Designing a minibinder against flagellar FliJ

The target is the flagellar FliJ protein from Candidatus Brocadiales, possibly a single domain of it.

Target sequence: MAESAKFHFKLEPLLNKERIYEEECVVRLRAVQEIFLNEKIELENINKRKLASQSELASKKRLKITATELATYEDYFVNLAVSMDVSKSRIQEISIALNTVQEELIGIVKKRKGLEKLRDKWEEEHKEYLEHLSNKEMDDIGMIKFNNKLVDENGQD

Starting binder, a 94-residue minibinder: SPSNSRVEAQIALVEEILRRSERTPRRPPRLRRRLLRKILEALRLLRDADPEERERYREHIELLAIVYLVVFGRSPNSSPDEEEDREEIRAIVQ

Backbone model:
């Protein structure tokens, strides 16, 4: 009776493991989010360099440009286009990874909340069991007192 | 070529990781295999690359490997095989 008065959640180690998993998943999510942001900034910077160079070329064309100068700009634009394509491809892969980690986190949180709800349920059931045992004990005490009163009134041995 | 021996070893390693991944479709298998295939493609391009292009391919492989390590490297549900794969991918970055 007294030994079972305290509630001990048998799955507490599992709940603690899920909390650790959740914390680790949040760290991974933040890392992927940072990689995503940095790559988007890089693409933005490449586009800015492209626009600046296009404007510069337009100005030089109005003033007469040599074939060597034109070829240099054309080579640069080809290199920028490659860099932009590589950046866009990486952003796509990082976006897929981001969605994957987000879905993983949702699943982990769901499992943790499920275990917390189970803990609450078993704790309530334990309290109800203790109340039932306490009520039965009070009923037994009352029966003993009633029987003792009958014996005293009758004076039987 | 002796200069390609490390890259050839890395190619073989990623091919083996891909082969193993087909037999253990853990979460999430499509993204995992997709990233491994892209790393493998980039390694093959590095092997065949002109000296001028090699650094660009190394940088690309490094980023893809980092994304793999972030997404798959710290799962508490990782099998020993997945942890071994993670360490092998980490070696590519280093």
């Amino acid at each position: 009776m007294a030994e079972s008065a305290k509630f001990h959640f048998k799955l507490e180690p599992l709940l603690n493991k899920e909390r650790i998993y959740e914390e680790e998943c949040v760290v991974r999510l933040r890392a992927v989010q940072e990689i995503f942001l940095n790559e988007k900034i890089e693409l933005e910077n490449i586009n800015k360099r492209k626009l600046a160079s296009q404007s510069e070329l337009a100005s030089k064309k109005r003033l007469k440009i040599t074939a060597t100068e034109l070829a240099t700009y054309e080579d640069y634009f080809v290199n920028l286009a490659v860099s932009m394509d590589v950046s866009k491809s990486r952003i796509q892969e990082i976006s897929i990874a981001l969605n994957t980690v987000q879905e993983e986190l949702i699943g982990i949180v769901k499992k943790r909340k499920g275990l917390e709800k189970l803990r609450d349920k078993w704790e309530e059931e334990h309290k109800e069991y203790l109340e039932h045992l306490s009520n039965k004990e009070m009923d037994d005490i009352g029966m003993i007192k009633f029987n003792n009163k009958l014996v005293d009134e009758n004076g039987q041995d | 070529s002796p200069s390609n021996s490390r890259v050839e070893a890395q190619i073989a390693l990623v091919e083996e990781i891909l082969r193993r991944s087909e037999r253990t479709p853990r979460r999430p298998p499509r993204l995992r295999r997709r990233l491994l295939r892209k790393i493998l493609e980039a390694l093959r391009l590095l092997r065949d690359a002109d000296p001028e292009e090699r650094e660009r391919y190394r940088e690309h492989i490094e980023l893809l490997a980092i994304v793999y390590l972030v997404v798959f490297g710290r799962s508490p549900n990782s099998s020993p095989d997945e942890e071994e794969d993670r360490e092998e991918i980490r070696a590519i970055v280093q």

All structures and binding outcomes here are computational predictions, and none has been measured.

Problem: The starting design is the first reference. Its I66, in helix 3, only grazes the target's I35. What does I66->V do?

Solution: The modelled interface is essentially unchanged, so the reference stays. Valine grazes the target's I35 just as isoleucine does. The methyl group it lacks probably contributes little to such a marginal contact.

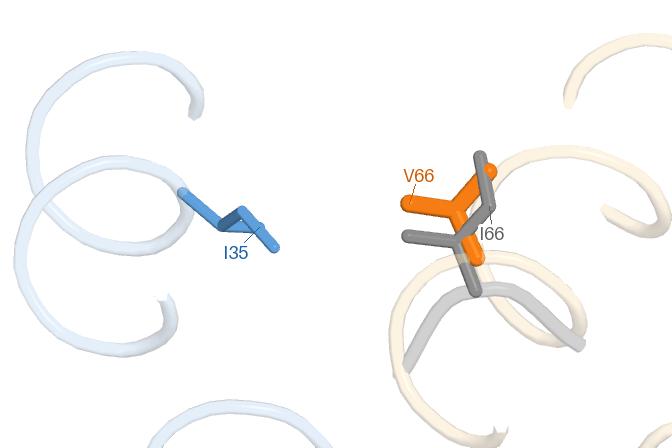
I66->V beside the target's I35, with the old side chain in gray, the new one in orange and target residues in blue. These views use one predicted model apiece and draw its polar contacts as dashes; only those that persist from model to model count as bonds in the text.

Problem: The binder's V71, in helix 3, lies against the target's V101 and has a backbone hydrogen bond to the target's R28. Its loop residue R74 has no lasting partner on the target. How does V71->Y + R74->A fare?

Solution: The modelled interface deteriorates, and the pair is dropped. The variant cannot be placed on the target with confidence, so its contacts are unknown. Tyrosine may be too bulky where the helix runs so close to the target, but this trial cannot separate that from the loss of the arginine.

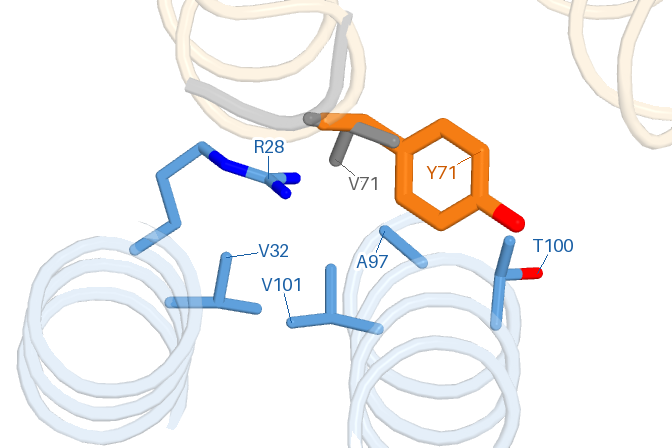
V71->Y, laid onto the earlier design's pose, with the target's R28, V32, A97, T100 and V101.

Problem: R27 sits in a binder loop without consistently reaching the target. What follows from R27->A?

Solution: The modelled interface holds steady, and the reference keeps R27. Alanine finds no partner either, which suggests that neither the length nor the charge of arginine matters much in this design.

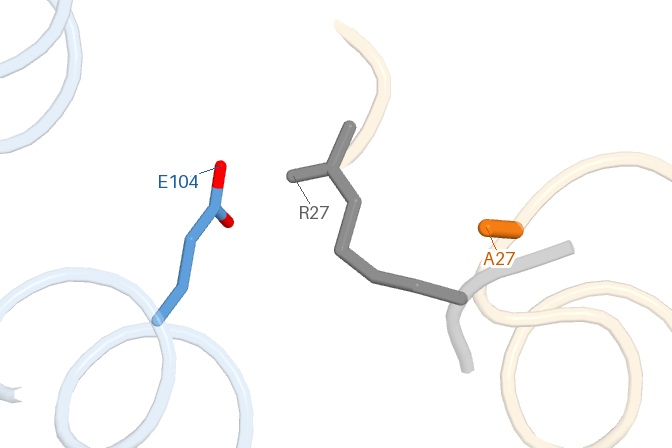
R27->A with the target's E104.

Problem: The binder's E53, in helix 3, makes no regular contact with the target. What is the effect of E53->Q?

Solution: The modelled interface improves, and this variant becomes the reference. Glutamine makes no regular contact either, so contacts do not explain the gain. The mutation removes a negative charge while keeping nearly the same shape, and it may act indirectly, through the binder's overall charge or fold.

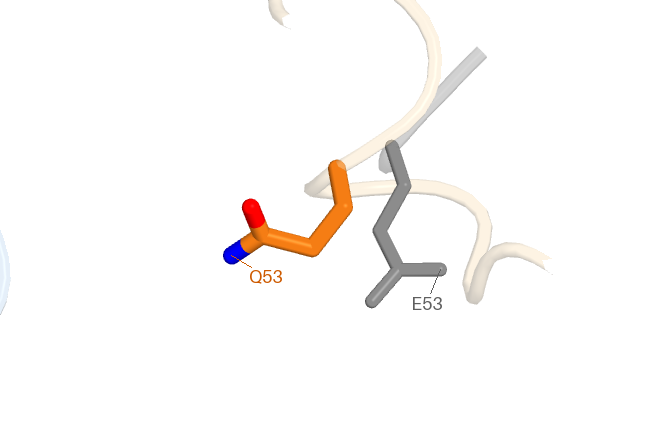
E53->Q, with no target residue close enough to be drawn.

Problem: P28, a loop proline in the binder, has no stable contact with the target. What happens with P28->N?

Solution: There is no real change in the modelled interface, and the mutation is set aside. Asparagine brushes the target's T100. It brings a polar amide and a freer backbone, but so light a touch apparently adds little.

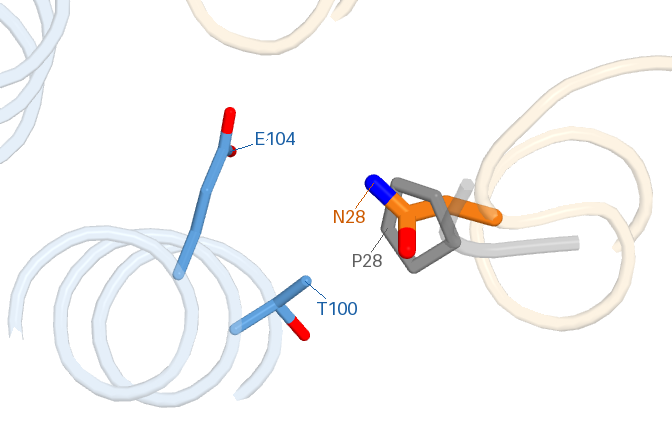
P28->N with the target's T100 and E104.

Problem: The binder's L31, in helix 2, rests on the target's A97 and T100, while its H60, in helix 3, rests on the target's V86 and R90. What comes of L31->S + H60->Y?

Solution: The modelled interface deteriorates, with no reliable binding arrangement, and the reference stands. Serine may be too short to reach the surface that leucine covers, or tyrosine may fit poorly in the histidine's place. Either mutation, or both, could be responsible.

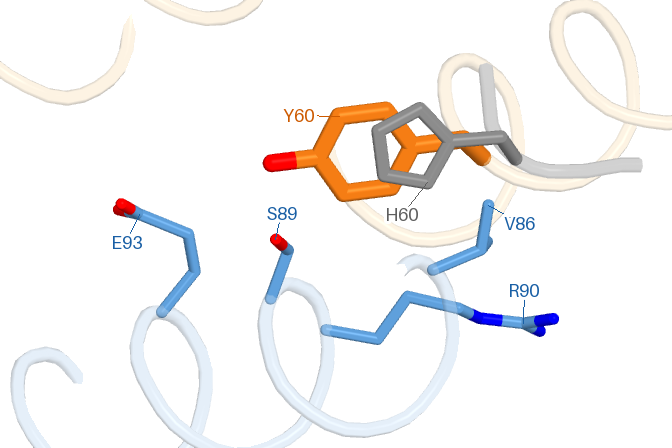
H60->Y with the target's V86, S89, R90 and E93.

Problem: In helix 3, the binder's L63 leans against the target's R90. What does L63->Y bring?

Solution: The modelled interface improves, and Y63 joins the reference. Tyrosine keeps the contact with the target's R90, hydrogen-bonds to that residue's backbone, and extends to the target's I35 and E39. The likely advantage is a ring long enough to span these two stretches of target helix, tipped with a hydroxyl that can anchor it.

Other contacts shift too. The binder's V67 now meets the target's I94 and its P76 meets the target's E24, while its H60 leaves the target's V86 and R90 and its L64 leaves the target's E93.

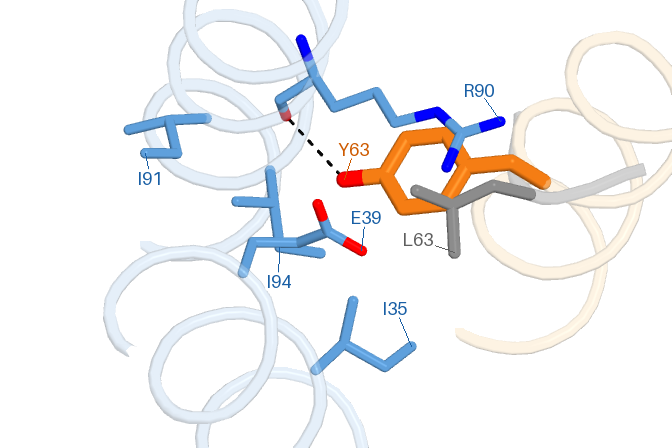
L63->Y with the target's I35, E39, R90, I91 and I94.

Problem: The binder's loop residue S75 just skims the target's E24. How does the design respond to S75->P?

Solution: The modelled interface stays about level, so S75 remains. Proline skims the target's E24 in the same way. The binder's P76 loses its contact with that glutamate, and a salt bridge that the reference has between the binder's R27 and the target's E104 disappears. Neither loop contact seems essential.

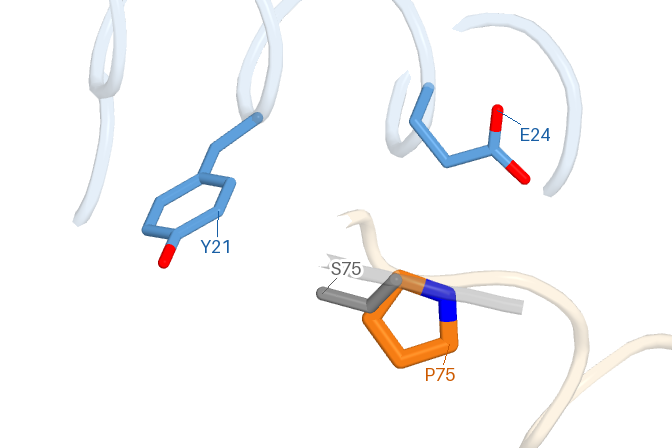
S75->P with the target's Y21 and E24.

Problem: In the reference, the binder's V71 holds the target's R28 through a backbone hydrogen bond. What is the result of V71->A?

Solution: The modelled interface improves, and A71 is carried forward. Alanine preserves the hydrogen bond and nestles against the target's A97. The binder's V70 gains its own backbone hydrogen bond to the target's R28, and its L31 reaches the target's I96. A smaller side chain plausibly lets helix 3 settle closer, which would also fit the earlier setback involving tyrosine here.

The binder's R27 gives up its salt bridge to the target's E104 but escapes the like charge of the target's R28, and the binder's P28 loses a contact with the target's T100.

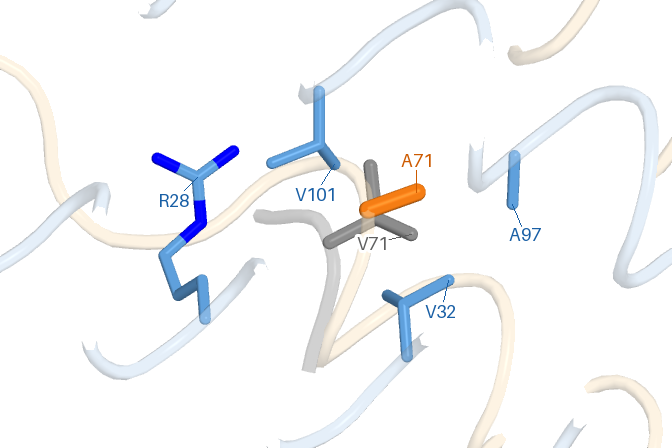
V71->A with the target's R28, V32, A97 and V101.

Problem: The binder's P28 now has no persistent contact, and its L31 sits against the target's I96 and A97. What does P28->N + L31->Q do?

Solution: The modelled interface improves, and both mutations enter the reference. The new contacts are faint, with N28 brushing the target's T100 and Q31 brushing the target's I96 and T100. Elsewhere, the binder's E59 forms a salt bridge with the target's R90, and its F72 comes to rest on the target's T100.

The gain may therefore come from a small shift in how the binder sits. P28->N alone makes no difference in an earlier reference, but L31->Q is not tested alone, so neither can take the credit.

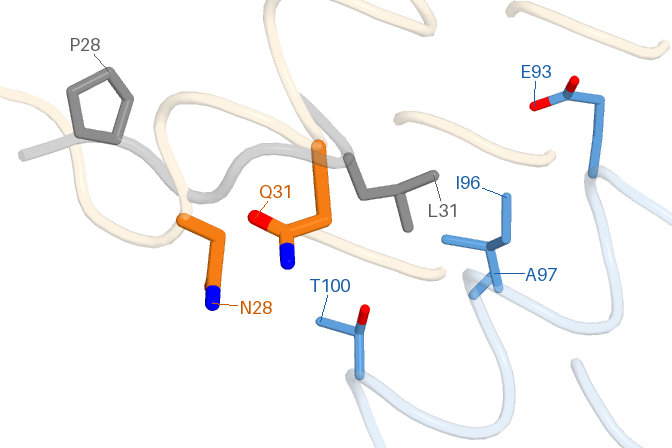
P28->N + L31->Q with the target's E93, I96, A97 and T100.

Problem: N77 lies in a binder loop with no dependable target contact. What does N77->R change?

Solution: The modelled interface comes out much the same, and the reference is retained. Arginine forms a salt bridge with the target's E18 and lies along the target's Y21, but it also brings its positive charge near the target's K111. Attraction and repulsion may cancel, or these contacts may be too peripheral to matter.

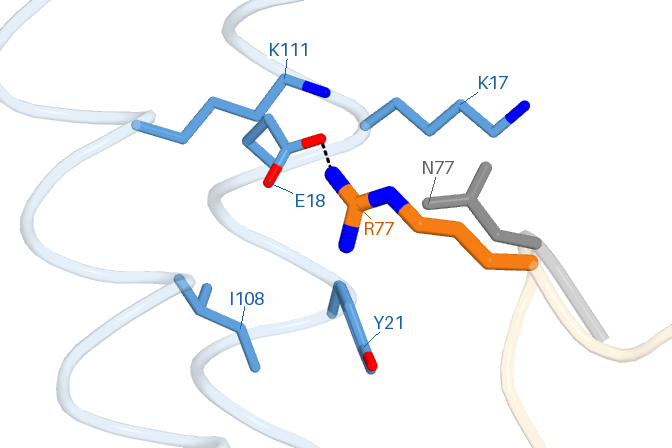
N77->R with the target's K17, E18, Y21, I108 and K111.

Problem: In helix 3, the binder's E59 has a salt bridge to the target's R90. Its V70 presses on the target's V32 and has a backbone hydrogen bond to the target's R28. How does E59->Q + V70->Y turn out?

Solution: The modelled interface deteriorates sharply, leaving no trustworthy placement of the binder, and the pair is discarded. Glutamine lacks the charge for a salt bridge, and tyrosine may force the helix away from the surface that valine fits. Both explanations are reasonable, and the trial does not distinguish them.

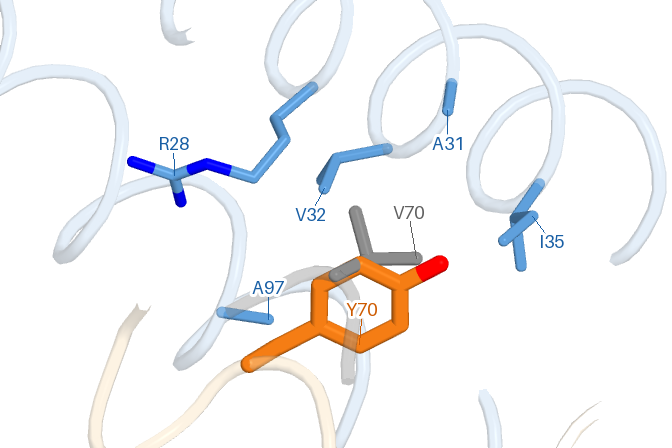
V70->Y, laid onto the earlier design's pose, with the target's R28, A31, V32, I35 and A97.

Problem: The binder's Y63 spans the target's I35, E39 and R90 and hydrogen-bonds to the backbone of R90. Its A71 touches the target's A97 and keeps the backbone hydrogen bond to the target's R28. What happens with Y63->L + A71->V, which restores the starting residues at both positions?

Solution: The modelled interface deteriorates, so Y63 and A71 stay. Leucine retains only its packing against the target's R90. Valine keeps the hydrogen bond and touches more of the target than alanine does, at A97, T100 and V101. The binder's R34, R56 and H60 also pick up contacts with the target's I96, N79 and V86, respectively.

However, the salt bridges from the binder's K38 and E59 to the target's E93 and R90 are lost, as is the contact between the binder's F72 and the target's T100. The result agrees with the separate trials at 63 and 71, and suggests that extra touching does not make up for a poorer overall fit.

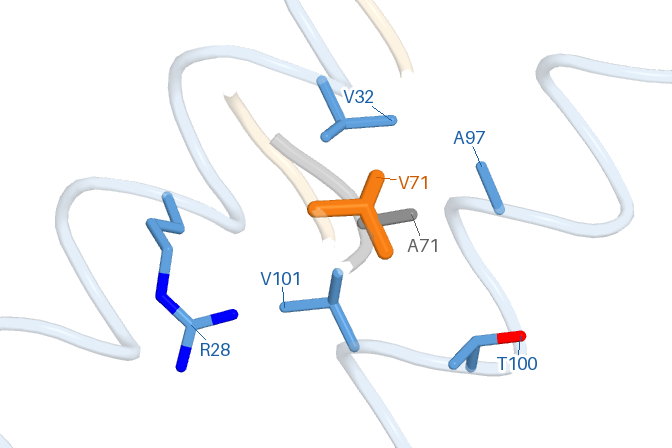
A71->V with the target's R28, V32, A97, T100 and V101.

Problem: The binder's Q31, in helix 2, makes only glancing contact with the target's I96 and T100. What follows from Q31->F?

Solution: The modelled interface improves, making this variant the reference. Phenylalanine settles onto the target's I96 and A97, a nonpolar patch that probably suits an aromatic ring better than an amide. The binder's N28 now hydrogen-bonds to the target's T100, and its R34 and L35 close against the target's E93, although its F72 leaves the target's T100.

Leucine covers this same patch earlier, yet gives way to glutamine in a favorable pair of mutations. Nonpolar character alone is thus unlikely to be the whole explanation, and the neighboring loop may matter too.

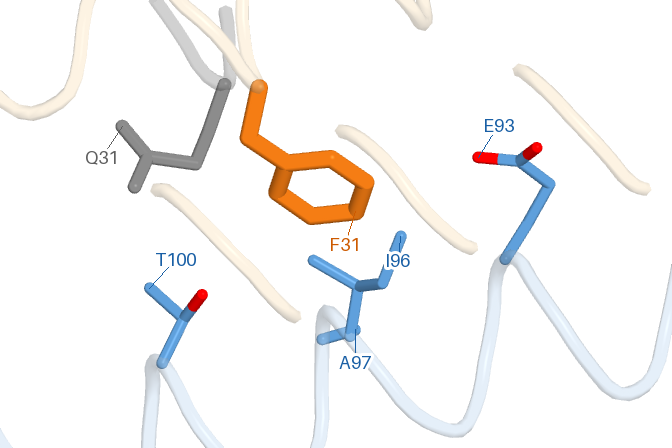
Q31->F with the target's E93, I96, A97 and T100.

Problem: The binder's V14, in helix 1, has no sustained target contact, and its N77 now grazes the target's K111. What is the effect of V14->A + N77->R?

Solution: The modelled interface neither gains nor loses appreciably, and the reference is kept. Alanine stays clear of the target, while arginine only grazes the target's K111, without the salt bridge seen before. The binder's N28 loses its hydrogen bond to the target's T100, and its P76 loses contact with the target's E18, apparently at little cost.

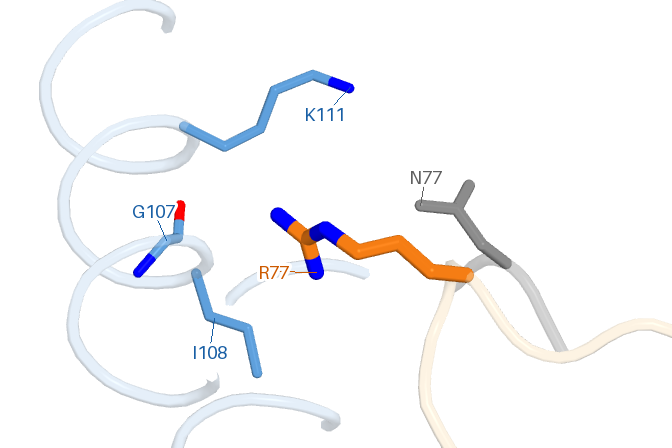
N77->R with the target's G107, I108 and K111.

The best design overall is the reference obtained with Q31->F. Relative to the start it carries P28->N + L31->F + E53->Q + L63->Y + V71->A, and its modelled interface is greatly improved and confidently predicted.

Final sequence: SPSNSRVEAQIALVEEILRRSERTPRRNPRFRRRLLRKILEALRLLRDADPEQRERYREHIEYLAIVYLVAFGRSPNSSPDEEEDREEIRAIVQ

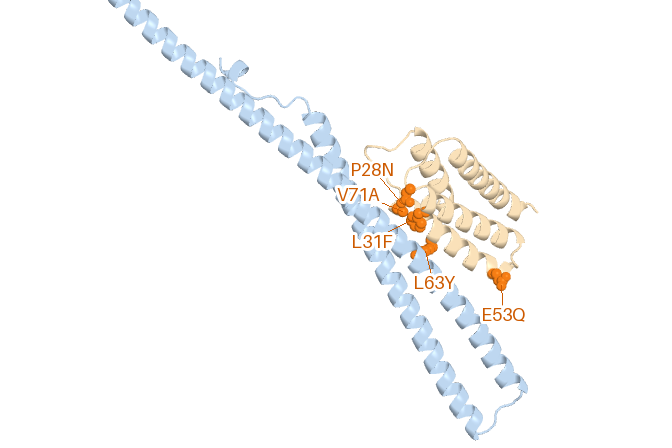
The whole final complex, with the target in pale blue, the binder in pale orange and the side chains that differ from the start as orange spheres.

The predictions favor a binder whose helix 3 lies close along the target's helices, with side chains sized to each site. Position 63 does better with tyrosine than leucine, reaching the target's I35, E39 and R90 and hydrogen-bonding to the backbone of R90. Position 71 prefers a small alanine against the target's A97. Beside it, the binder's V70 fits against the target's V32, and both use their backbones to hold the target's R28. On helix 2, phenylalanine is favored over glutamine at position 31, covering the target's I96 and A97.

Around this core, the favored design pairs opposite charges, with the binder's R34 and K38 at the target's E93, its E59 at the target's R90, and its R74 at the target's E24. It also sets the binder's V67 against the target's I94 and keeps Q53, whose benefit is unexplained. Loop mutations at binder positions 27, 75 and 77 offer little predicted gain.

The predictions argue against returning to L63 and V71. They also warrant caution about tyrosine at binder positions 60, 70 or 71, serine at 31, and removing the charge at 59 or 74, though each of these is seen only within an unfavorable pair of mutations.